# Substitutions in a minibinder against thioredoxin

The target was thioredoxin from unclassified Candidatus Omnitrophota.

Target sequence: MSGSIIELNDAKFKSEVGASKIPVMVDFWASWCGPCKMMSPIVEEVAGEYSGKIKMAKLSVEDNPAMATQLGIMNIPTFVFFKNGEEVSRFSGAVSKKELVKHVEEIING

Starting binder: NEEEKREKKKVRLEFVRIFWKLKGKLHRKRRSGKISEKTFEKFEKELDDLRDEFKEAYKKNEKEKYKNVLKKLKKLRRKVKNQ

Here is the predicted structure of the unmutated complex.
Amino acid sequence: MSGSIIELNDAKFKSEVGASKIPVMVDFWASWCGPCKMMSPIVEEVAGEYSGKIKMAKLSVEDNPAMATQLGIMNIPTFVFFKNGEEVSRFSGAVSKKELVKHVEEIING
Amino acid sequence: NEEEKREKKKVRLEFVRIFWKLKGKLHRKRRSGKISEKTFEKFEKELDDLRDEFKEAYKKNEKEKYKNVLKKLKKLRRKVKNQ
Repeated sequence: MSGSIIELNDAKFKSEVGASKIPVMVDFWASWCGPCKMMSPIVEEVAGEYSGKIKMAKLSVEDNPAMATQLGIMNIPTFVFFKNGEEVSRFSGAVSKKELVKHVEEIING
Repeated sequence: NEEEKREKKKVRLEFVRIFWKLKGKLHRKRRSGKISEKTFEKFEKELDDLRDEFKEAYKKNEKEKYKNVLKKLKKLRRKVKNQ
């Protein structure tokens, strides 16, 4: 079953990411983005498997352009990883569940 | 120098801001029927081509080139607005 994914907007971004006591992955996406929709069920599965170890969030660049602008995001999906409110890595494009888990494990164990 | 790095970042921020706003506007106009599918595909291709051109010029630190791409993006914004 899928885990919970926090829906962000530009107003919530700082508090949800900055106040988190565990790492945060933010999925930058849009409703018209095919590869983003392909990733949605994969992200949900991983969120369930890593519940409590990493916070999963998503932010629509269509409705909330400010953070995508600030972070220089020009492609979607883009997954940005934060620790202690600071970006530590990112990647773009749809990937397999195995590849997503690899990124998540590196952030949790690093 | 730090001033040049700040100005370079400022150009990217402006490009990205306009890019996402325009991308969203195109999809809304397509969805509402205000532009045809053919017109949408034409503008989206132009928009995506400008993004790729900007990214390459920015990565290569080709200042005049990525600033010119920003000018082209602003012209495309005007064309889309007039639809």

All structures and binding outcomes here were computed, and none was measured.

## Design 1: L13->V, F15->Y, R51->T

The variant with L13->V, F15->Y and R51->T was predicted to bind less tightly than the starting design. On the binder's first helix, V13 touched target T69 where leucine had touched Q70. Y15, and T51 on the second helix, both stayed against target M74, which gained a contact with binder F19 but lost one with binder R12. No single substitution could be blamed.

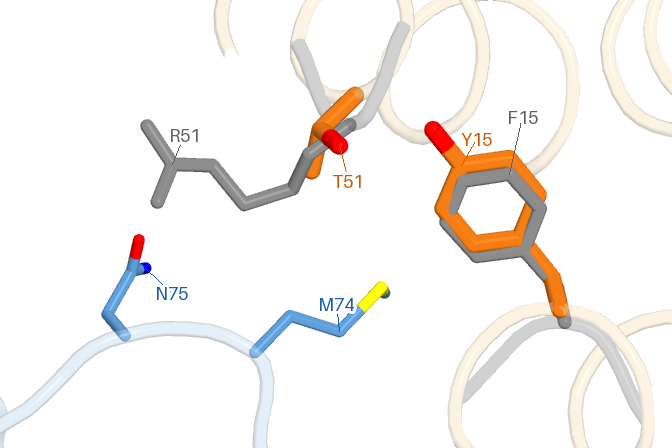
R51->T and F15->Y near target M74 and N75, with old side chains gray, new ones orange and target residues blue. In every panel, a dashed line is a polar contact in that particular model; the text counts only contacts that most of the models share.

## Design 2: V16->M

For V16->M, computed binding was weaker than for the starting design. Valine had rested against target T69, G72 and M74; methionine kept T69 and M74 but lost G72. A long, flexible chain may have fitted this spot less well than a compact, branched one.

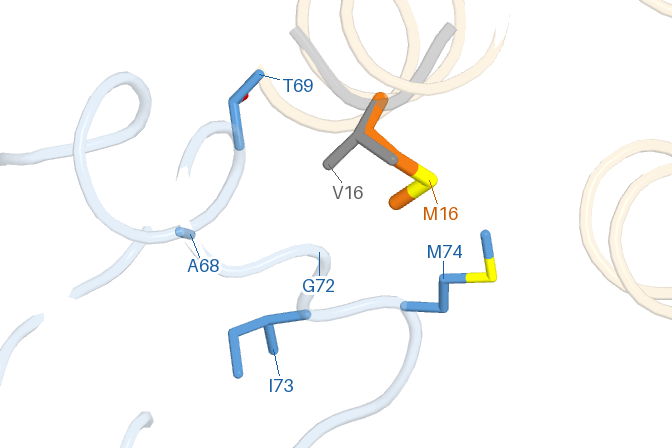
V16->M with target A68, T69, G72, I73 and M74.

## Design 3: E2->L, G24->A

With E2->L and G24->A, the modelled binder engaged the target more strongly than the starting design, and both substitutions were carried forward. Position 2 had no steady target contact before or after. Neither had G24, but A24 reached target E62. Alanine adds a methyl group and favors a helix more than glycine does, a plausible benefit, although it was not tested alone.

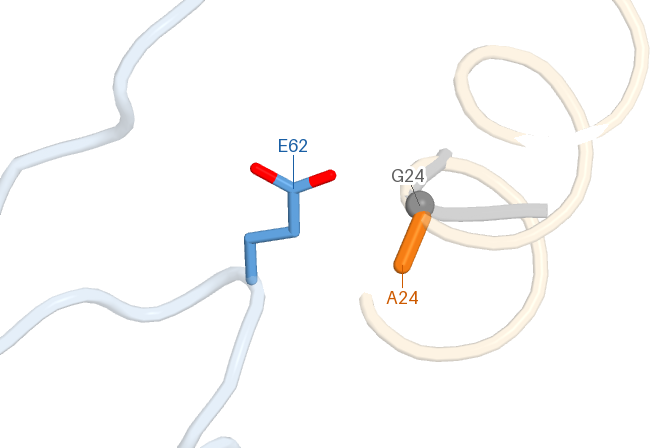
G24->A beside target E62.

## Design 4: R12->F

The predicted affinity of the R12->F variant came out behind the best design so far. Arginine had lain against target M74. Phenylalanine touched both M74 and G72, while binder A24 lost target E62. The ring may have been a poor replacement for a flexible, charged chain, despite its added contact.

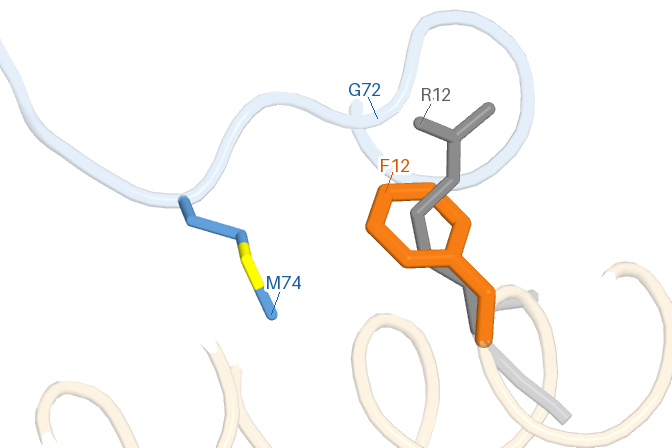
R12->F with target G72 and M74.

## Design 5: V16->S

The V16->S variant was expected to bind less tightly than the best design so far. Serine kept target T69 but lost M74, and binder A24 again lost target E62. Binder R51 gained a hydrogen bond to the M74 backbone, which apparently did not make up for the smaller, more polar side chain at 16.

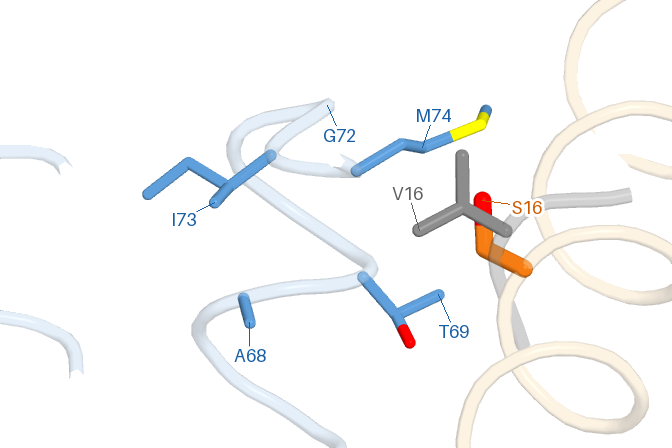
V16->S with target A68, T69, G72, I73 and M74.

## Design 6: F15->L, A24->M

For F15->L with A24->M, predicted binding was about as strong as for the best design so far, which was retained. M24 extended beyond target E62 to W32 and V61, and L15 still met target M74. Binder F19 gained contact with M74, while binder F54 and K55 stopped packing against it. The gains and losses may have cancelled.

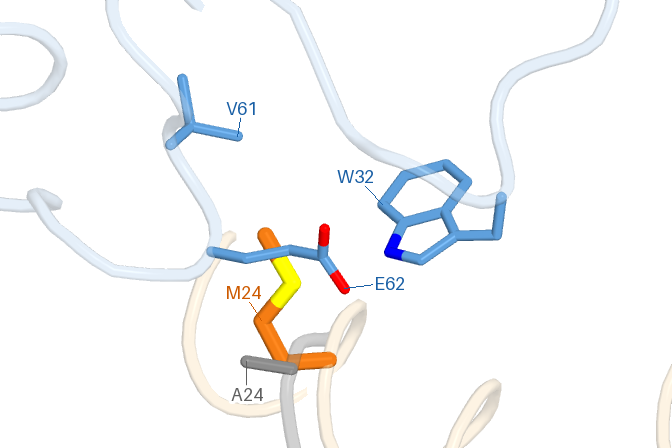
A24->M with target W32, V61 and E62.

## Design 7: H27->Q, R51->Y

The variant with H27->Q and R51->Y was computed to engage the target far more weakly than the best design so far. H27 had lain against target W32, and R51 against target M74. The variant could not be placed reliably on the target, so its contacts were unknown, and either substitution could have been responsible.

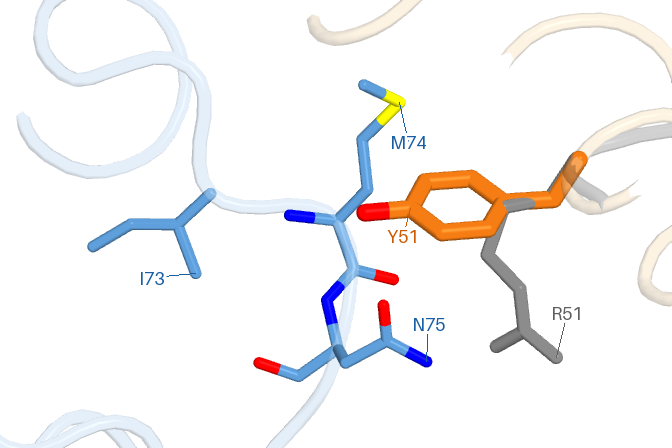
R51->Y, laid onto the earlier design's pose, with target I73, M74 and N75.

## Design 8: R17->M

The predicted affinity of the R17->M variant came out ahead of the best design so far, and the substitution was kept. Arginine had only grazed target T69, whereas methionine settled against both P65 and T69. Its uncharged chain probably suited the proline ring and threonine methyl group on this target helix.

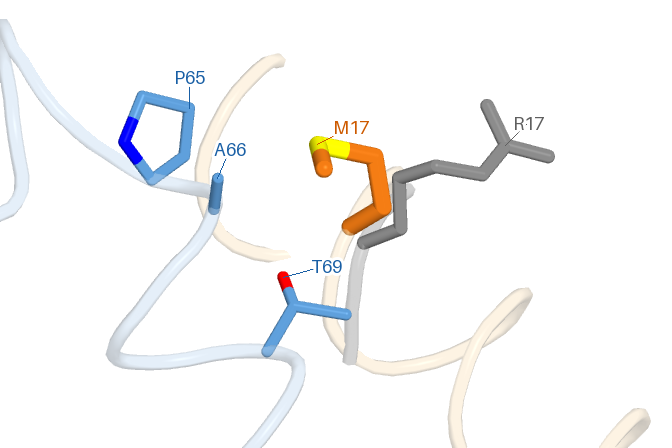
R17->M with target P65, A66 and T69.

## Design 9: L13->M, K21->T, L47->I

The variant with L13->M, K21->T and L47->I was predicted to bind more tightly than the best design so far, and all three were carried forward. M13 touched target T69, as leucine by then did. T21 reached target P65, where lysine had made no steady contact. Position 47, on the second helix, still had no steady partner on the target, and binder R51 gained a hydrogen bond to the backbone of target M74. Fuller coverage of P65 may have helped, but the credit belonged to the group.

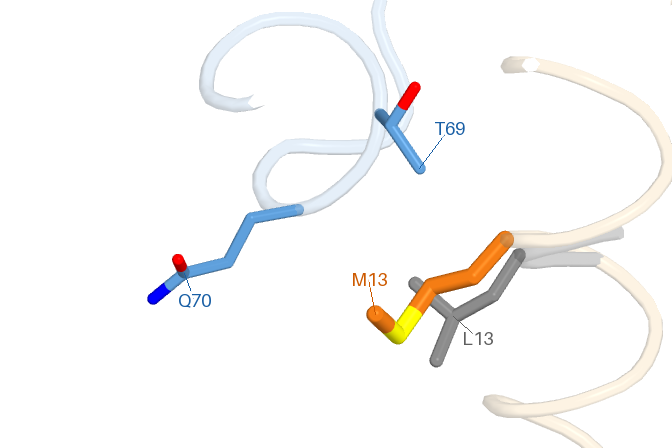
L13->M with target T69 and Q70.

## Design 10: R12->V, F15->Y

For R12->V with F15->Y, modelled binding was far weaker than for the best design so far. R12 had spanned target G72 and M74, and the short valine held neither. Y15 stayed on M74, as phenylalanine had. Lost reach at 12 was a plausible cause, but the added hydroxyl at 15 could also have mattered.

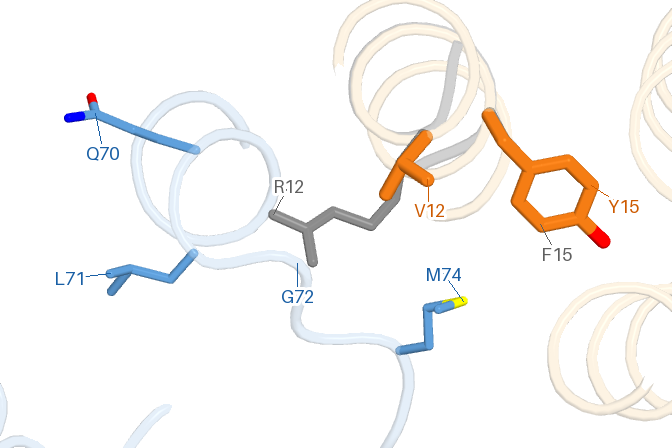
R12->V and F15->Y with target Q70, L71, G72 and M74.

## Design 11: A24->M

With A24->M alone, the binder was predicted to engage the target less strongly than the best design so far. This time methionine touched only target E62, as alanine had. Binder V16 gained target G72, but binder R31 lost its salt bridge to E62, and binder M17 its backbone hydrogen bond to target T69. The extra bulk may have shifted the helix. Design 6 had tolerated it, but in a different background that included F15->L.

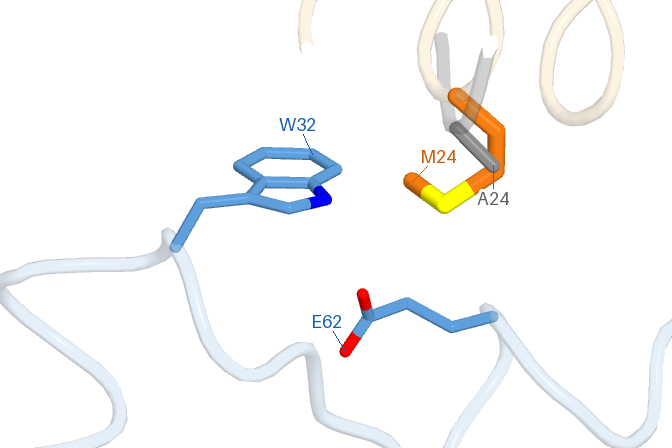
A24->M with target W32 and E62.

## Design 12: V16->A, F54->G

The computed affinity of the variant with V16->A and F54->G fell behind the best design so far. A16 retained target T69 and M74, but G54 gave up the phenylalanine's contact with M74. Binder R12 lost target G72 and M74, while binder M17 gained target A66. Both substitutions removed nonpolar bulk around M74, and glycine may also have loosened the second helix.

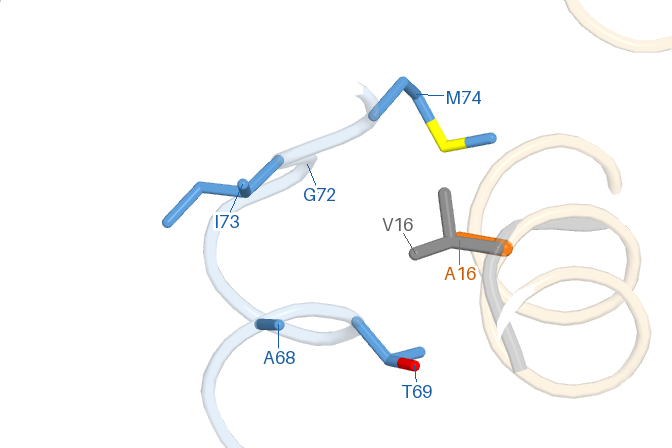
V16->A with target A68, T69, G72, I73 and M74.

## Design 13: V16->T

The V16->T variant was expected to bind about as tightly as the best design so far, and valine stayed. Threonine kept the same partners, target T69 and M74. It shares valine's size and branching, so, set beside the serine and methionine results, this suggested that shape mattered more here than being wholly nonpolar.

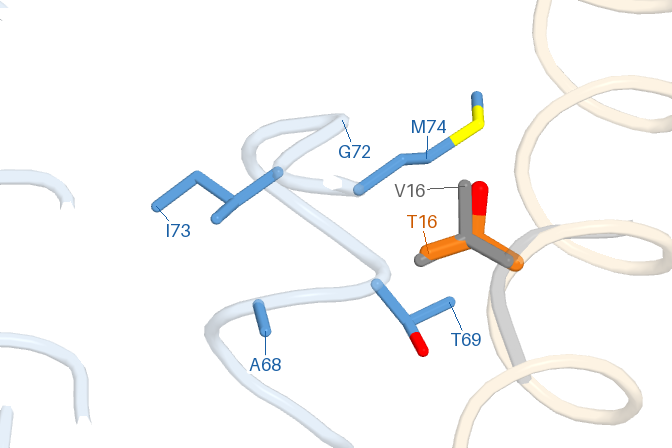
V16->T with target A68, T69, G72, I73 and M74.

## Design 14: M13->R, M17->F

For M13->R with M17->F, predicted binding roughly matched the best design so far, and neither was adopted. R13 kept target T69 and added Q70. F17 preserved methionine's contacts with target P65 and T69, including the backbone hydrogen bond. This patch seemed tolerant, though opposing effects could not be excluded.

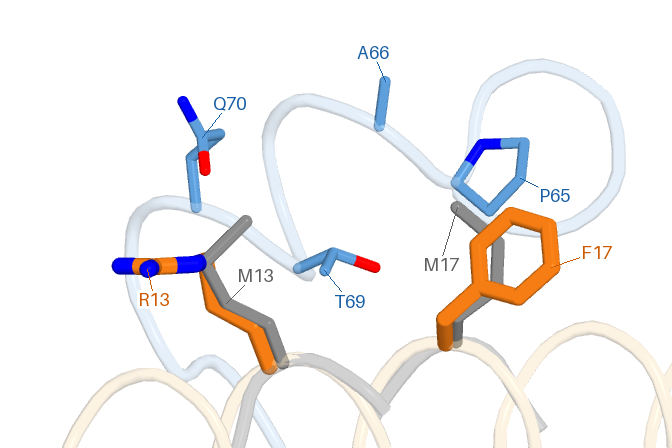
M17->F and M13->R with target P65, A66, T69 and Q70.

## Design 15: H27->I

The modelled H27->I variant engaged the target far more weakly than the best design so far. Isoleucine still touched target W32, and binder V16 gained target G72. However, the bonds from binder R31 to target E62 and from binder M17 to target T69 disappeared. Histidine's flat ring may have suited the tryptophan better. Design 11 had shown the same contact changes with a smaller penalty, so contacts alone did not explain the size of this drop.

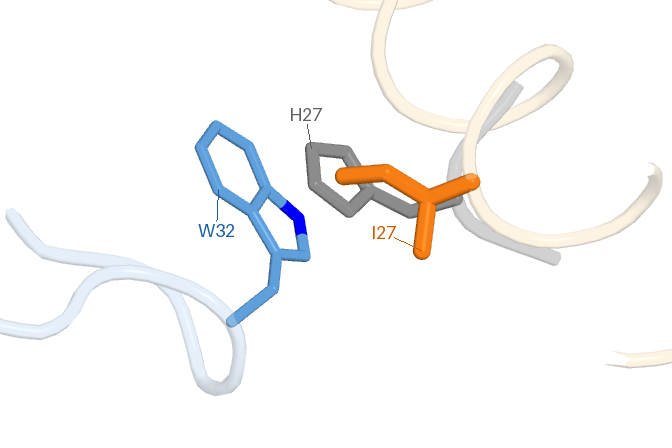
H27->I beside target W32.

## Design 16: V16->H, R51->M

The predicted affinity of the variant with V16->H and R51->M came out far behind the best design so far. H16 added target G72 to T69 and M74, and binder M17 gained target A66. M51 only brushed M74 and could not form arginine's hydrogen bond to its backbone. Binder R12 lost G72 and M74, and binder F15 lost M74. Crowding at 16, the missing bond, or both may have unsettled this cluster.

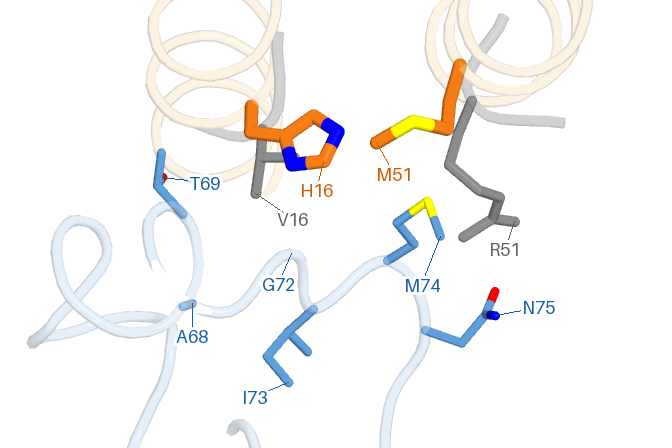
V16->H and R51->M with target A68, T69, G72, I73, M74 and N75.

## The final design and what the target wants

Design 9 was the overall best, carrying E2->L, L13->M, R17->M, K21->T, G24->A and L47->I. It was predicted to bind far more strongly than the starting design, with a confidently modelled interface.

Final binder: NLEEKREKKKVRMEFVMIFWTLKAKLHRKRRSGKISEKTFEKFEKEIDDLRDEFKEAYKKNEKEKYKNVLKKLKKLRRKVKNQ

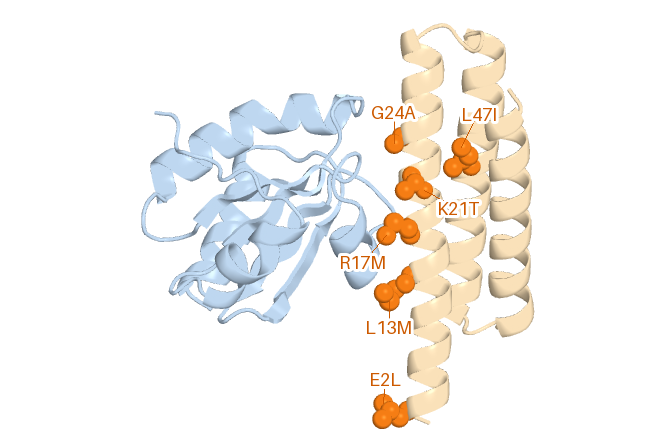
The final complex, with the target pale blue, the binder pale orange and side chains that differ from the start as orange spheres.

The predictions favored enclosing target M74 with binder R12, F15, V16, F19, R51, F54 and K55. Position 16 did best with a small, branched side chain, valine or threonine. Arginine was preferred at 12, and every design that replaced R51, which hydrogen-bonded to the M74 backbone, fared worse, though always alongside other substitutions.

Binder W20 had the broadest reach, touching target W32, V61 and I73 through I76 and hydrogen-bonding to the I73 backbone, but it was never varied. Target P65 and T69 favored a nonpolar residue at binder position 17, flanked by M13 and T21. Toward target W32 and E62, the predictions favored histidine at binder position 27, a small alanine at 24 and an intact salt bridge from R31.

They argued against replacing R12 or H27, moving away from valine's shape at 16, and stripping side chains from around target M74. Added bulk at 24 brought no predicted gain.